# Substitutions in a nanobody against a bacterial ASCH domain-containing protein

The target is a bacterial ASCH domain-containing protein: MQLERFSFGDGPALIDSLLALVLSGAKTATCWAARDGKLTEVGKRMVACDSTGTPRVVLETVALEQAPFDEVDEDFARAEGEGDLTLAWWREAHRAYFERNGGFDPKMLLWCERFRVVRLLQPWRDS

The starting nanobody, numbered sequentially along its chain: EVQLVESGGGVVQPGGSLRLSCAASGFTLSDYITYWYRQAAGIERELIAAITDDGDTYYVDSVKGRFTISRDNSENTMYLQMNSLRAEDTGLYYCARDNPDVEPDHPDLDEQLSWGQGTLVTVSS

Predicted structure:
């Protein structure tokens, strides 16, 4: 059974920038709208890919909770690793993200995941 | 033959320091991502730190600021400097090398990496 692949964010610039935060150790959490479904479970391993679809890192879900957008706390925002690591920055960035991806409501329910890095992957090599 | 041999483990008091070494043979360390993993009793091996072929480093939060991964390319040896040790750091420490010939989405970590035999670190008063 092969591990499922995914990418963070939308569009090449965001995909690559969020992946870079994971690879530097700054990003240890992520979230998505609950309307998109429960995409993982504690203990599940998945492969995060860069904007070209190249596998870069194997991650394992270590915590998974639901919370409304307006109840995400500063600790989770810091773990997402973006911007100045403040809740205010997180809220503005994610409001904008959700507005362009299906609509935003401050009461919208999110899946909030924390993860750990299991393995780093070298760039693709031709055999 | 690819070999990784860890050394430097031992018994140390809380707050103390140890330096682990991983001597590599059969390959050049700086051509690969190389890692330190730790295994506590009853738990799977967990990634602690990594150094990429370009020299970038990665640390898990629980050791960041206390542990430093490095390598000496002239000695083909990787190190883990461990400071401010805690009881929770007790475990068997493995060095490992990425195995790029194994498919990236292969589920078995033991097949994805080449492993040393481990060195035991005990943090105890």
């Amino acid at each position: 059974m092969q591990l499922e692949r995914f990418s963070f964010g939308d569009g090449p610039a965001l995909i690559d920038s969020l992946l870079a935060l994971v690879l530097s150790g700054a990003k240890t959490a992520t979230c998505w709208a609950a309307r998109d479904g429960k995409l993982t479970e504690v203990g599940k391993r998945m492969v995060a890919c860069d904007s070209t679809g190249t596998p870069r890192v194997v991650l394992e879900t270590v915590a998974l909770e639901q919370a409304p957008f307006d109840e995400v706390d500063e600790d989770f925002a810091r773990a997402e690793g973006e911007g100045d690591l403040t809740l205010a920055w997180w809220r503005e960035a994610h409001r904008a993200y959700f507005e362009r991806n299906g609509g935003f409501d401050p009461k919208m329910l999110l899946w909030c995941e924390r993860f750990r890095v299991v393995r780093l992957l070298q760039p693709w090599r031709d055999s | 033959e690819v070999q990784l041999v860890e050394s430097g483990g031992g018994v140390v008091q809380p707050g103390g320091s140890l330096r682990l070494s991983c001597a590599a043979s059969g390959f050049t360390l700086s051509d690969y991502i190389t890692y330190w993993y730790r295994q506590a009793a009853g738990i799977e091996r967990e990634l602690i730190a990594a150094i990429t072929d370009d020299g970038d480093t990665y640390y898990v939060d629980s050791v960041k600021g206390r542990f430093t991964i490095s390598r000496d390319n002239s000695e083909n040896t990787m190190y883990l400097q461990m400071n401010s040790l805690r009881a929770e750091d007790t475990g068997l420490y493995y060095c490992a090398r990425d195995n790029p010939d194994v498919e990236p989405d292969h589920p078995d970590l033991d097949e994805q990496l080449s492993w040393g035999q481990g060195t035991l670190v005990t943090v105890s008063s």

All structures and binding outcomes here are computed predictions, and none comes from an experiment.

## Round 1

The binder gets phenylalanine in place of both Asp56 and Tyr58 in CDR2, and aspartate in place of His106 in CDR3. Tyr58 lies against target Gly25, Val117 and Leu120, His106 grazes Leu3, and Asp56 has no lasting contact.

Following these substitutions, the predicted complex is more stable, and this becomes the working design. Phe58 trades target Gly25 for Leu23, which Phe56 also brushes, and binder Ala50 meets Leu120. Asp106 still grazes Leu3. Less polar side chains probably suit this hydrophobic patch, though no substitution is tested alone.

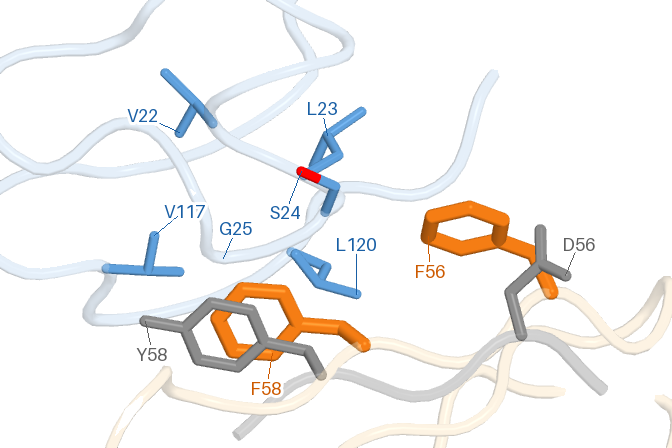
Phenylalanines in place of Asp56 and Tyr58 (old side chains gray, new orange), with target Leu23, Val117 and Leu120 in blue. Here and below, any dashes link polar atoms that lie close in one sampled model; a bond that most other predictions lack is treated as absent in the text.

## Round 2

Tryptophan goes in place of Tyr35 in CDR1, and methionine in place of Phe58. Tyr35 touches target Arg119 and Leu120, hydrogen bonding to the latter's backbone, while Phe58 covers Leu23, Val117 and Leu120.

Relative to the working design, the pair makes the modelled interaction much weaker and is dropped. No reliable structure emerges. Losing the tyrosine hydroxyl or the flat ring at 58 could be responsible.

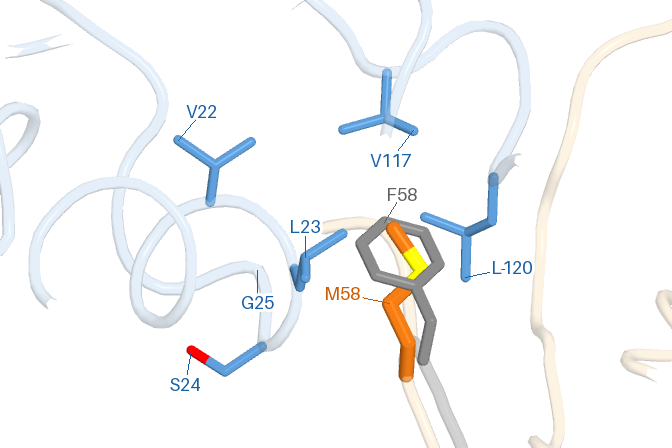
Methionine in place of Phe58, with target Leu23, Val117 and Leu120.

## Round 3

This round puts serine in place of Ile33 in CDR1 and, in CDR3, threonine in place of Asp98 and valine in place of Pro107. Ile33 rests on target Leu120, Leu121 and Gln122, and Asp98 pairs with Arg119. Pro107 contacts Leu3 and makes a backbone hydrogen bond to Arg45.

Predicted binding deteriorates sharply, so the working design stays. The variant cannot be placed with confidence, but giving up hydrophobic bulk, a salt bridge and proline's rigidity together is plausibly costly.

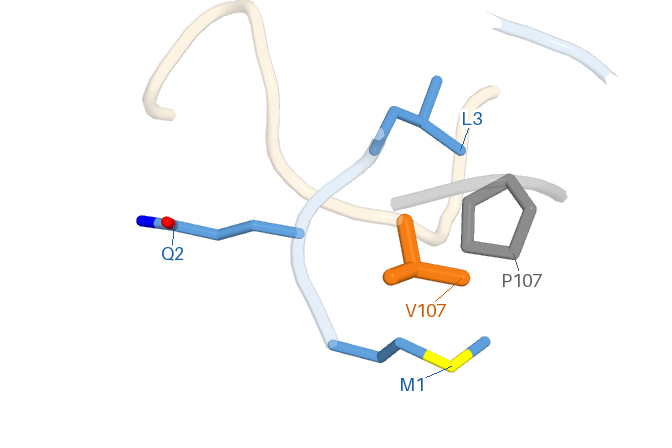
Valine in place of Pro107, with target Met1, Gln2 and Leu3.

## Round 4

Next come aspartate in place of Tyr32, which skims target Gln122, and leucine in place of Phe58, which covers Leu23, Val117 and Leu120.

Computed binding strength seems lower than for the working design, and neither is kept. Leu58 holds both target leucines but loses Val117, while Asp32 still skims Gln122. Leucine may be too small to span the patch.

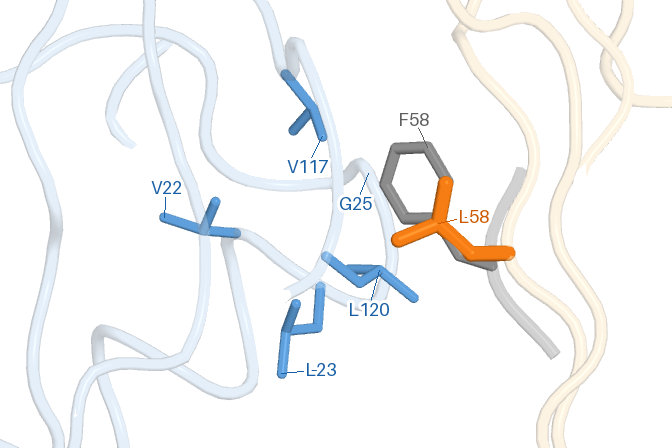
Leucine in place of Phe58, with target Leu23, Val117 and Leu120.

## Round 5

CDR3 takes glutamine in place of Asp105 and glutamate in place of Leu109. Asp105 touches and hydrogen bonds to target Gln2 and Leu3, and Leu109 leans on Val118 and Arg119.

This variant may well bind as tightly as the working design, by prediction, and is not adopted. Gln105 loses the Gln2 hydrogen bond but keeps the backbone pairing with Leu3. Glu109 exchanges its packing for a salt bridge to target Arg45, so gains and losses may cancel.

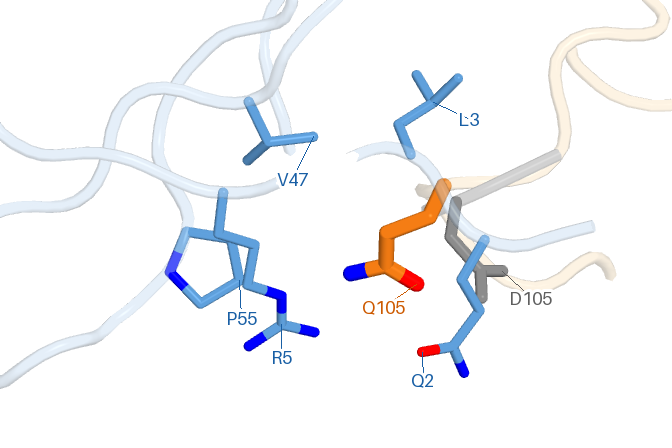
Glutamine in place of Asp105, with target Gln2, Leu3 and Arg5.

## Round 6

Arginine goes in place of both Tyr32 and Gln112, and serine in place of Asp105. Tyr32 grazes target Gln122, Gln112 hydrogen bonds to Arg119, and Asp105 bonds to Gln2 and Leu3.

Following these substitutions, the modelled complex is far less stable, and they are discarded. There is no dependable pose to inspect. Adding two positive charges and removing a negative one probably suits this arginine-rich surface poorly.

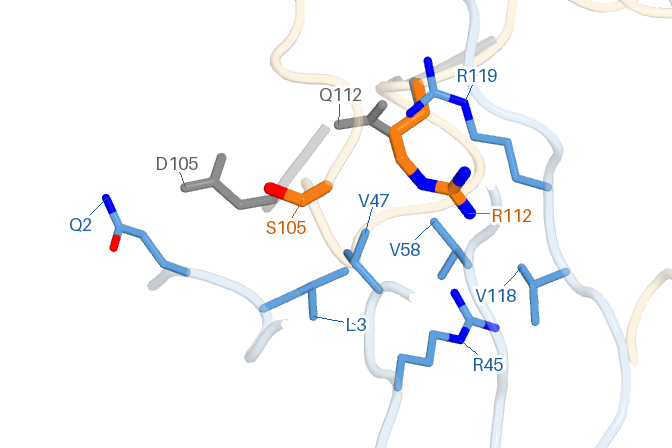
Serine in place of Asp105 and arginine in place of Gln112, overlaid on the earlier pose, with target Gln2, Leu3 and Arg119.

## Round 7

The binder receives tyrosine in place of Asp31, and arginine in place of both Ile33 and Phe58. Asp31 brushes target Gln122, Ile33 lies along Leu120 to Gln122, and Phe58 covers the Leu23 patch.

Relative to the working design, the expected interaction is much weaker, and the set is dropped. The pose is uncertain, but placing charges against the target's leucines is a likely cause.

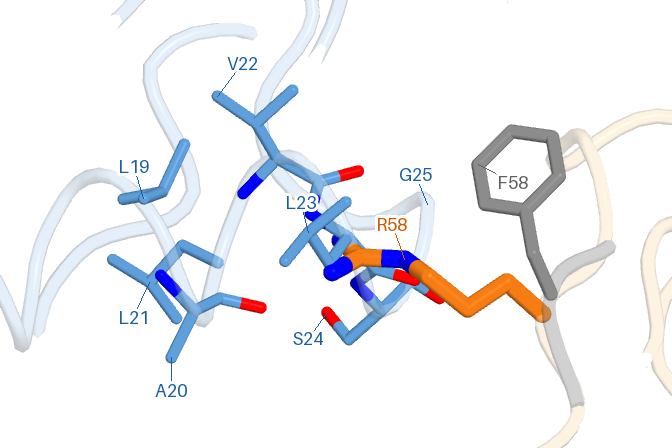
Arginine in place of Phe58, overlaid on the earlier pose, with target Val22, Leu23 and Ser24.

## Round 8

CDR3 gets tyrosine in place of Pro104, which contacts target Leu121, and phenylalanine in place of Leu109, which contacts Val118 and Arg119.

Predicted binding improves, and this becomes the working design. Both positions keep their partners. Tyr104 adds target Val47, Pro55 and a hydrogen bond to Arg5, while Phe109 adds Arg45. Aromatic rings can lie against both aliphatic groups and arginines, which may explain the pair's gain.

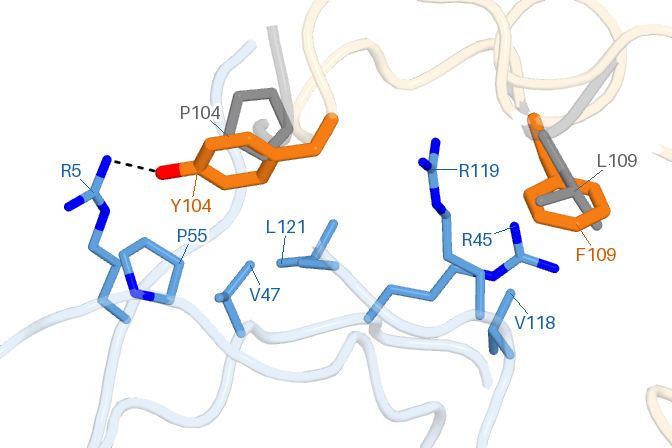
Tyrosine in place of Pro104 and phenylalanine in place of Leu109, with target Arg5, Arg45, Val47 and Pro55.

## Round 9

Leucine goes in place of Thr52, which lightly touches target Leu120, and valine in place of Glu103, which has no consistent partner.

The prediction is that this variant may well bind far less tightly than the working design, which stays. Leu52 settles on Leu120, Val103 grazes Arg119, and binder Phe109 moves from target Arg45 to Val58. Binder Ala50 loses Leu120, and Gln112 loses its Arg119 hydrogen bond. Crowding at 52 or the missing negative charge could be to blame.

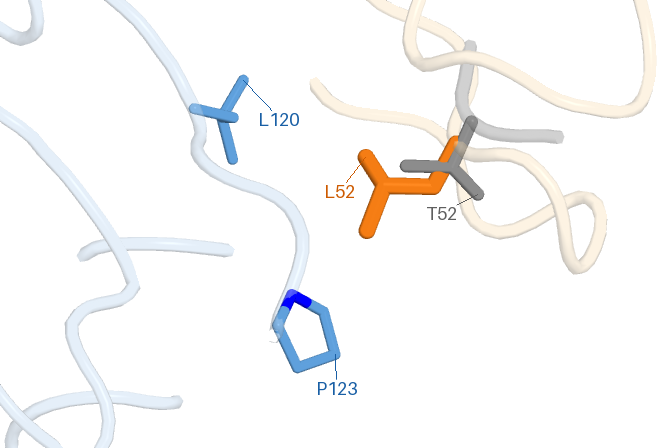
Leucine in place of Thr52, with target Leu120 and Pro123.

## Round 10

Here the substitutions are tyrosine in place of Asp98, the salt-bridge partner of target Arg119, and methionine in place of Pro107, now just grazing Met1.

Afterwards the computed complex is much less stable, and neither is retained. Tyr98 meets target Leu121 and bonds to the Gln122 backbone, Met107 skims Met1 and Leu3, and binder Asp110 pairs with Arg119. However, binder Phe109 loses Arg45 and Val118, and Asp105 loses its Gln2 bond. The original residues may hold CDR3 in shape.

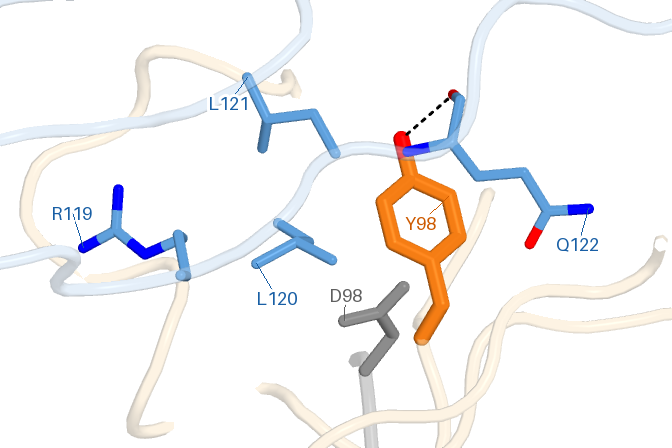
Tyrosine in place of Asp98, with target Arg119, Leu121 and Gln122.

## Round 11

Leucine comes in place of Tyr104, which touches target Arg5, Val47, Pro55 and Leu121, and tyrosine in place of Phe109, which touches Arg45, Val118 and Arg119.

Relative to the working design, the predicted interaction is weaker, so both are dropped. Leu104 keeps only Pro55 and Leu121. Tyr109 keeps only Arg119, hydrogen bonding to it as binder Tyr35 and Gln112 let go. The reduced coverage probably outweighs a new salt bridge from binder Asp110 to Arg45.

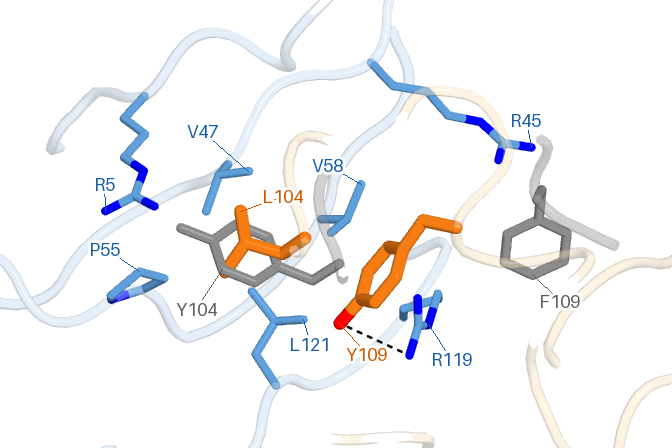
Leucine in place of Tyr104 and tyrosine in place of Phe109, with target Arg5, Pro55 and Arg119.

## Round 12

Phenylalanine goes in place of Ile33, which lies along target Leu120, Leu121 and Gln122, and tyrosine in place of Leu113, which brushes Arg119.

Modelled binding strength seems higher, making this the working design. Phe33 keeps the same partners, and Tyr113 lightly touches Val118 and Arg119. Target Arg119 gains backbone hydrogen bonds with binder Asn99 and Glu103 while leaving Tyr35 and Gln112. Fuller packing or a resettled CDR3 may help, but the two substitutions cannot be separated.

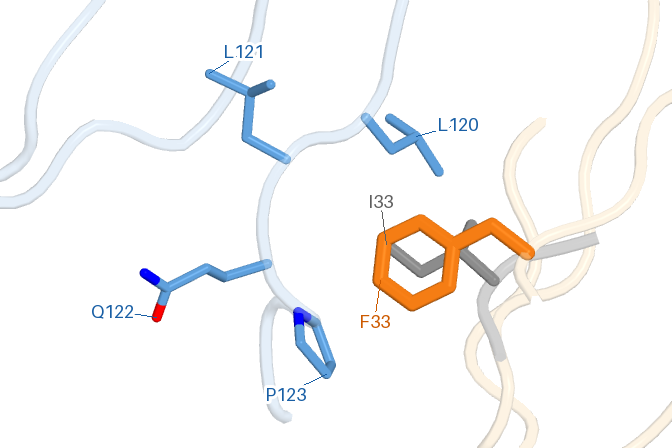
Phenylalanine in place of Ile33, with target Leu120, Leu121 and Gln122.

## Round 13

The binder takes glycine in place of Phe56, now seated on target Leu23 and Leu120, and valine in place of Tyr104, which spans Arg5, Val47, Pro55 and Leu121.

As modelled, this variant may well bind far less tightly than the working design, and it is set aside. Gly56 has no lasting contact, Val104 reaches only Pro55, and the pose shifts, taking binder Phe33 off Leu120 and Leu121. One or both rings probably anchor the binder.

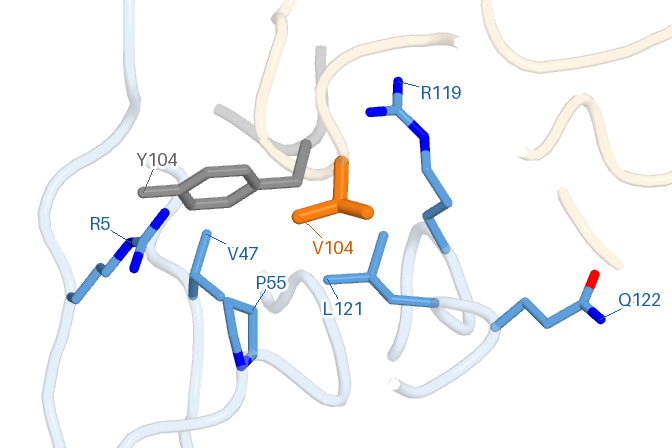
Valine in place of Tyr104, with target Arg5, Val47, Pro55 and Leu121.

## Round 14

CDR2 gets leucine in place of Thr52, which skims target Leu120, and isoleucine in place of Phe56, which covers Leu23 and Leu120.

Following these substitutions, the predicted complex is far less stable, and they are discarded. The binder docks differently, with Leu52 on target Leu3 and Ile56 on Gln2 and Leu3. Together with round 9, this suggests little room at 52, though leucine is never tried alone.

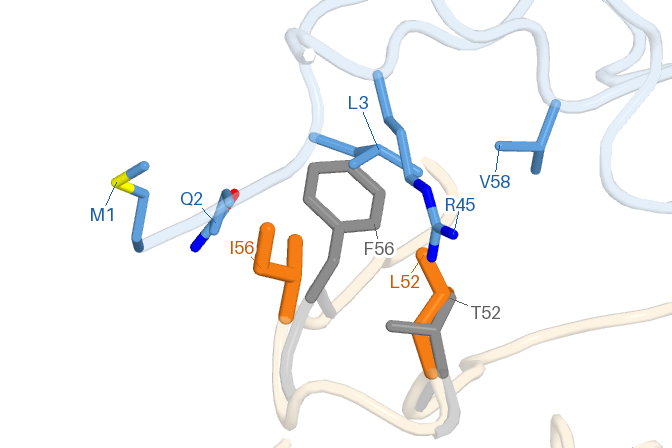
Leucine in place of Thr52 and isoleucine in place of Phe56, with the old binder overlaid on the new pose near target Gln2 and Leu3.

## Round 15

Leucine goes in place of Phe33, which rests on target Leu120 to Gln122, and tyrosine in place of Asp54, which has no regular partner.

Relative to the working design, the computed interaction is much weaker, and neither is kept. Leu33 loses Leu121, and Tyr54 only brushes Gln122. Binder Glu44, Asn99 and Pro107 lose their bonds to target Arg116, Arg119 and Arg45, respectively. The smaller side chain at 33 or the lost negative charge may loosen the fit.

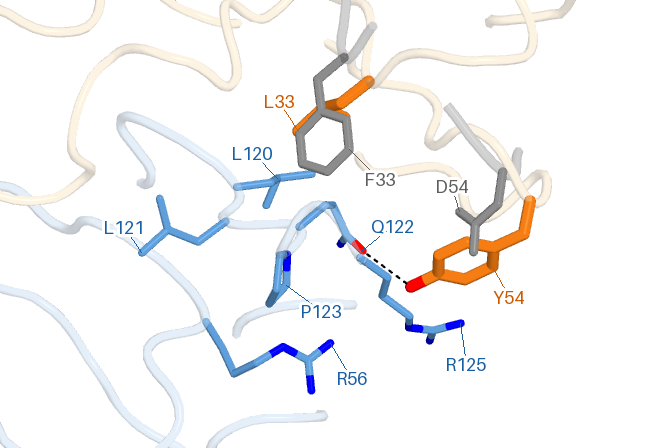
Leucine in place of Phe33 and tyrosine in place of Asp54, with target Leu120, Leu121 and Gln122.

## Round 16

This round puts glutamate in place of Tyr35, which hydrogen bonds to the backbone of target Leu120, and valine in place of Thr52, which grazes the same residue.

Expected binding deteriorates greatly versus the working design, which stays. No trustworthy pose results. As in round 2, losing Tyr35's bond is a reasonable suspect, since a charged glutamate cannot donate a hydrogen bond as the hydroxyl can.

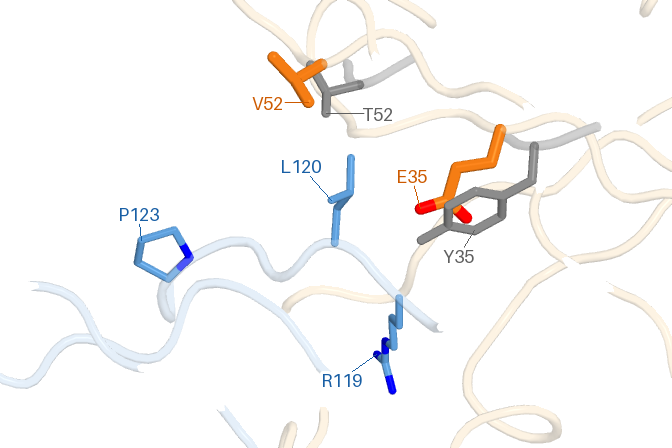
Glutamate in place of Tyr35 and valine in place of Thr52, with target Arg119 and Leu120.

## Round 17

Serine goes in place of Tyr59, which skims target Ser24 and Gly25, and isoleucine in place of Pro107, which contacts Met1 and Leu3 and bonds through its backbone to Arg45.

Predicted binding strength seems far lower than for the working design, so both are dropped. The pose shifts: Ser59 has no stable contact, Ile107 merely brushes Met1, and binder Phe33 leaves Leu120. Proline may brace the loop, consistent with rounds 3 and 10.

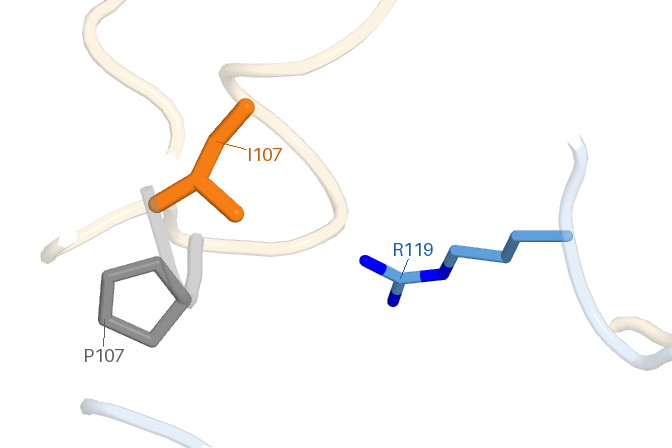
Isoleucine in place of Pro107, with the old binder overlaid on the new pose and target Arg119 shown.

## What the predictions favor

The best design carries the substitutions of rounds 1, 8 and 12, and is predicted to bind far better than the start, with a confidently modelled interface: EVQLVESGGGVVQPGGSLRLSCAASGFTLSDYFTYWYRQAAGIERELIAAITDDGFTFYVDSVKGRFTISRDNSENTMYLQMNSLRAEDTGLYYCARDNPDVEYDDPDFDEQYSWGQGTLVTVSS

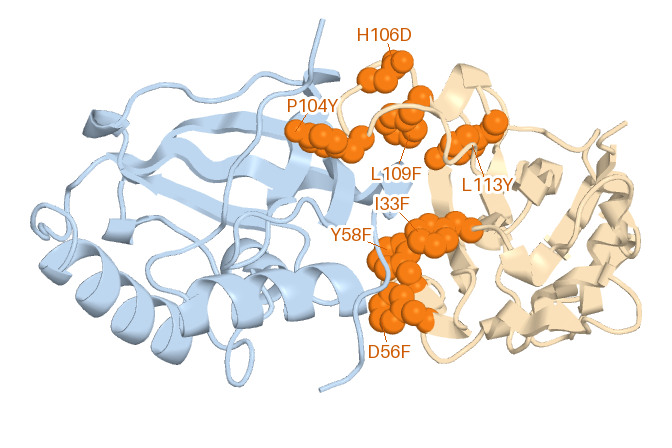
The final complex, with the target pale blue, the binder pale orange and the substituted side chains as orange spheres.

The predictions favor aromatic rings on the target's hydrophobic patches: binder Phe56 and Phe58 around Leu23, Phe33 along Leu120 to Gln122, Tyr104 across Val47, Pro55 and Leu121, and Phe109 against Val58 and Val118.

They also favor acidic partners for the target's arginines, with binder Glu44, Asp98 and Asp110 meeting Arg116, Arg119 and Arg45. Binder Tyr35 and the CDR3 backbone add hydrogen bonds, probably helped by a rigid Pro107. Glutamine at 105 with glutamate at 109 appears tolerated in an earlier design.

Since substitutions always come in groups, advice on single positions is inference. The predictions argue against shrinking the rings at 33, 56, 58 and 104, replacing Tyr35, Thr52, Asp98 or Pro107, and adding positive charge to the binding face.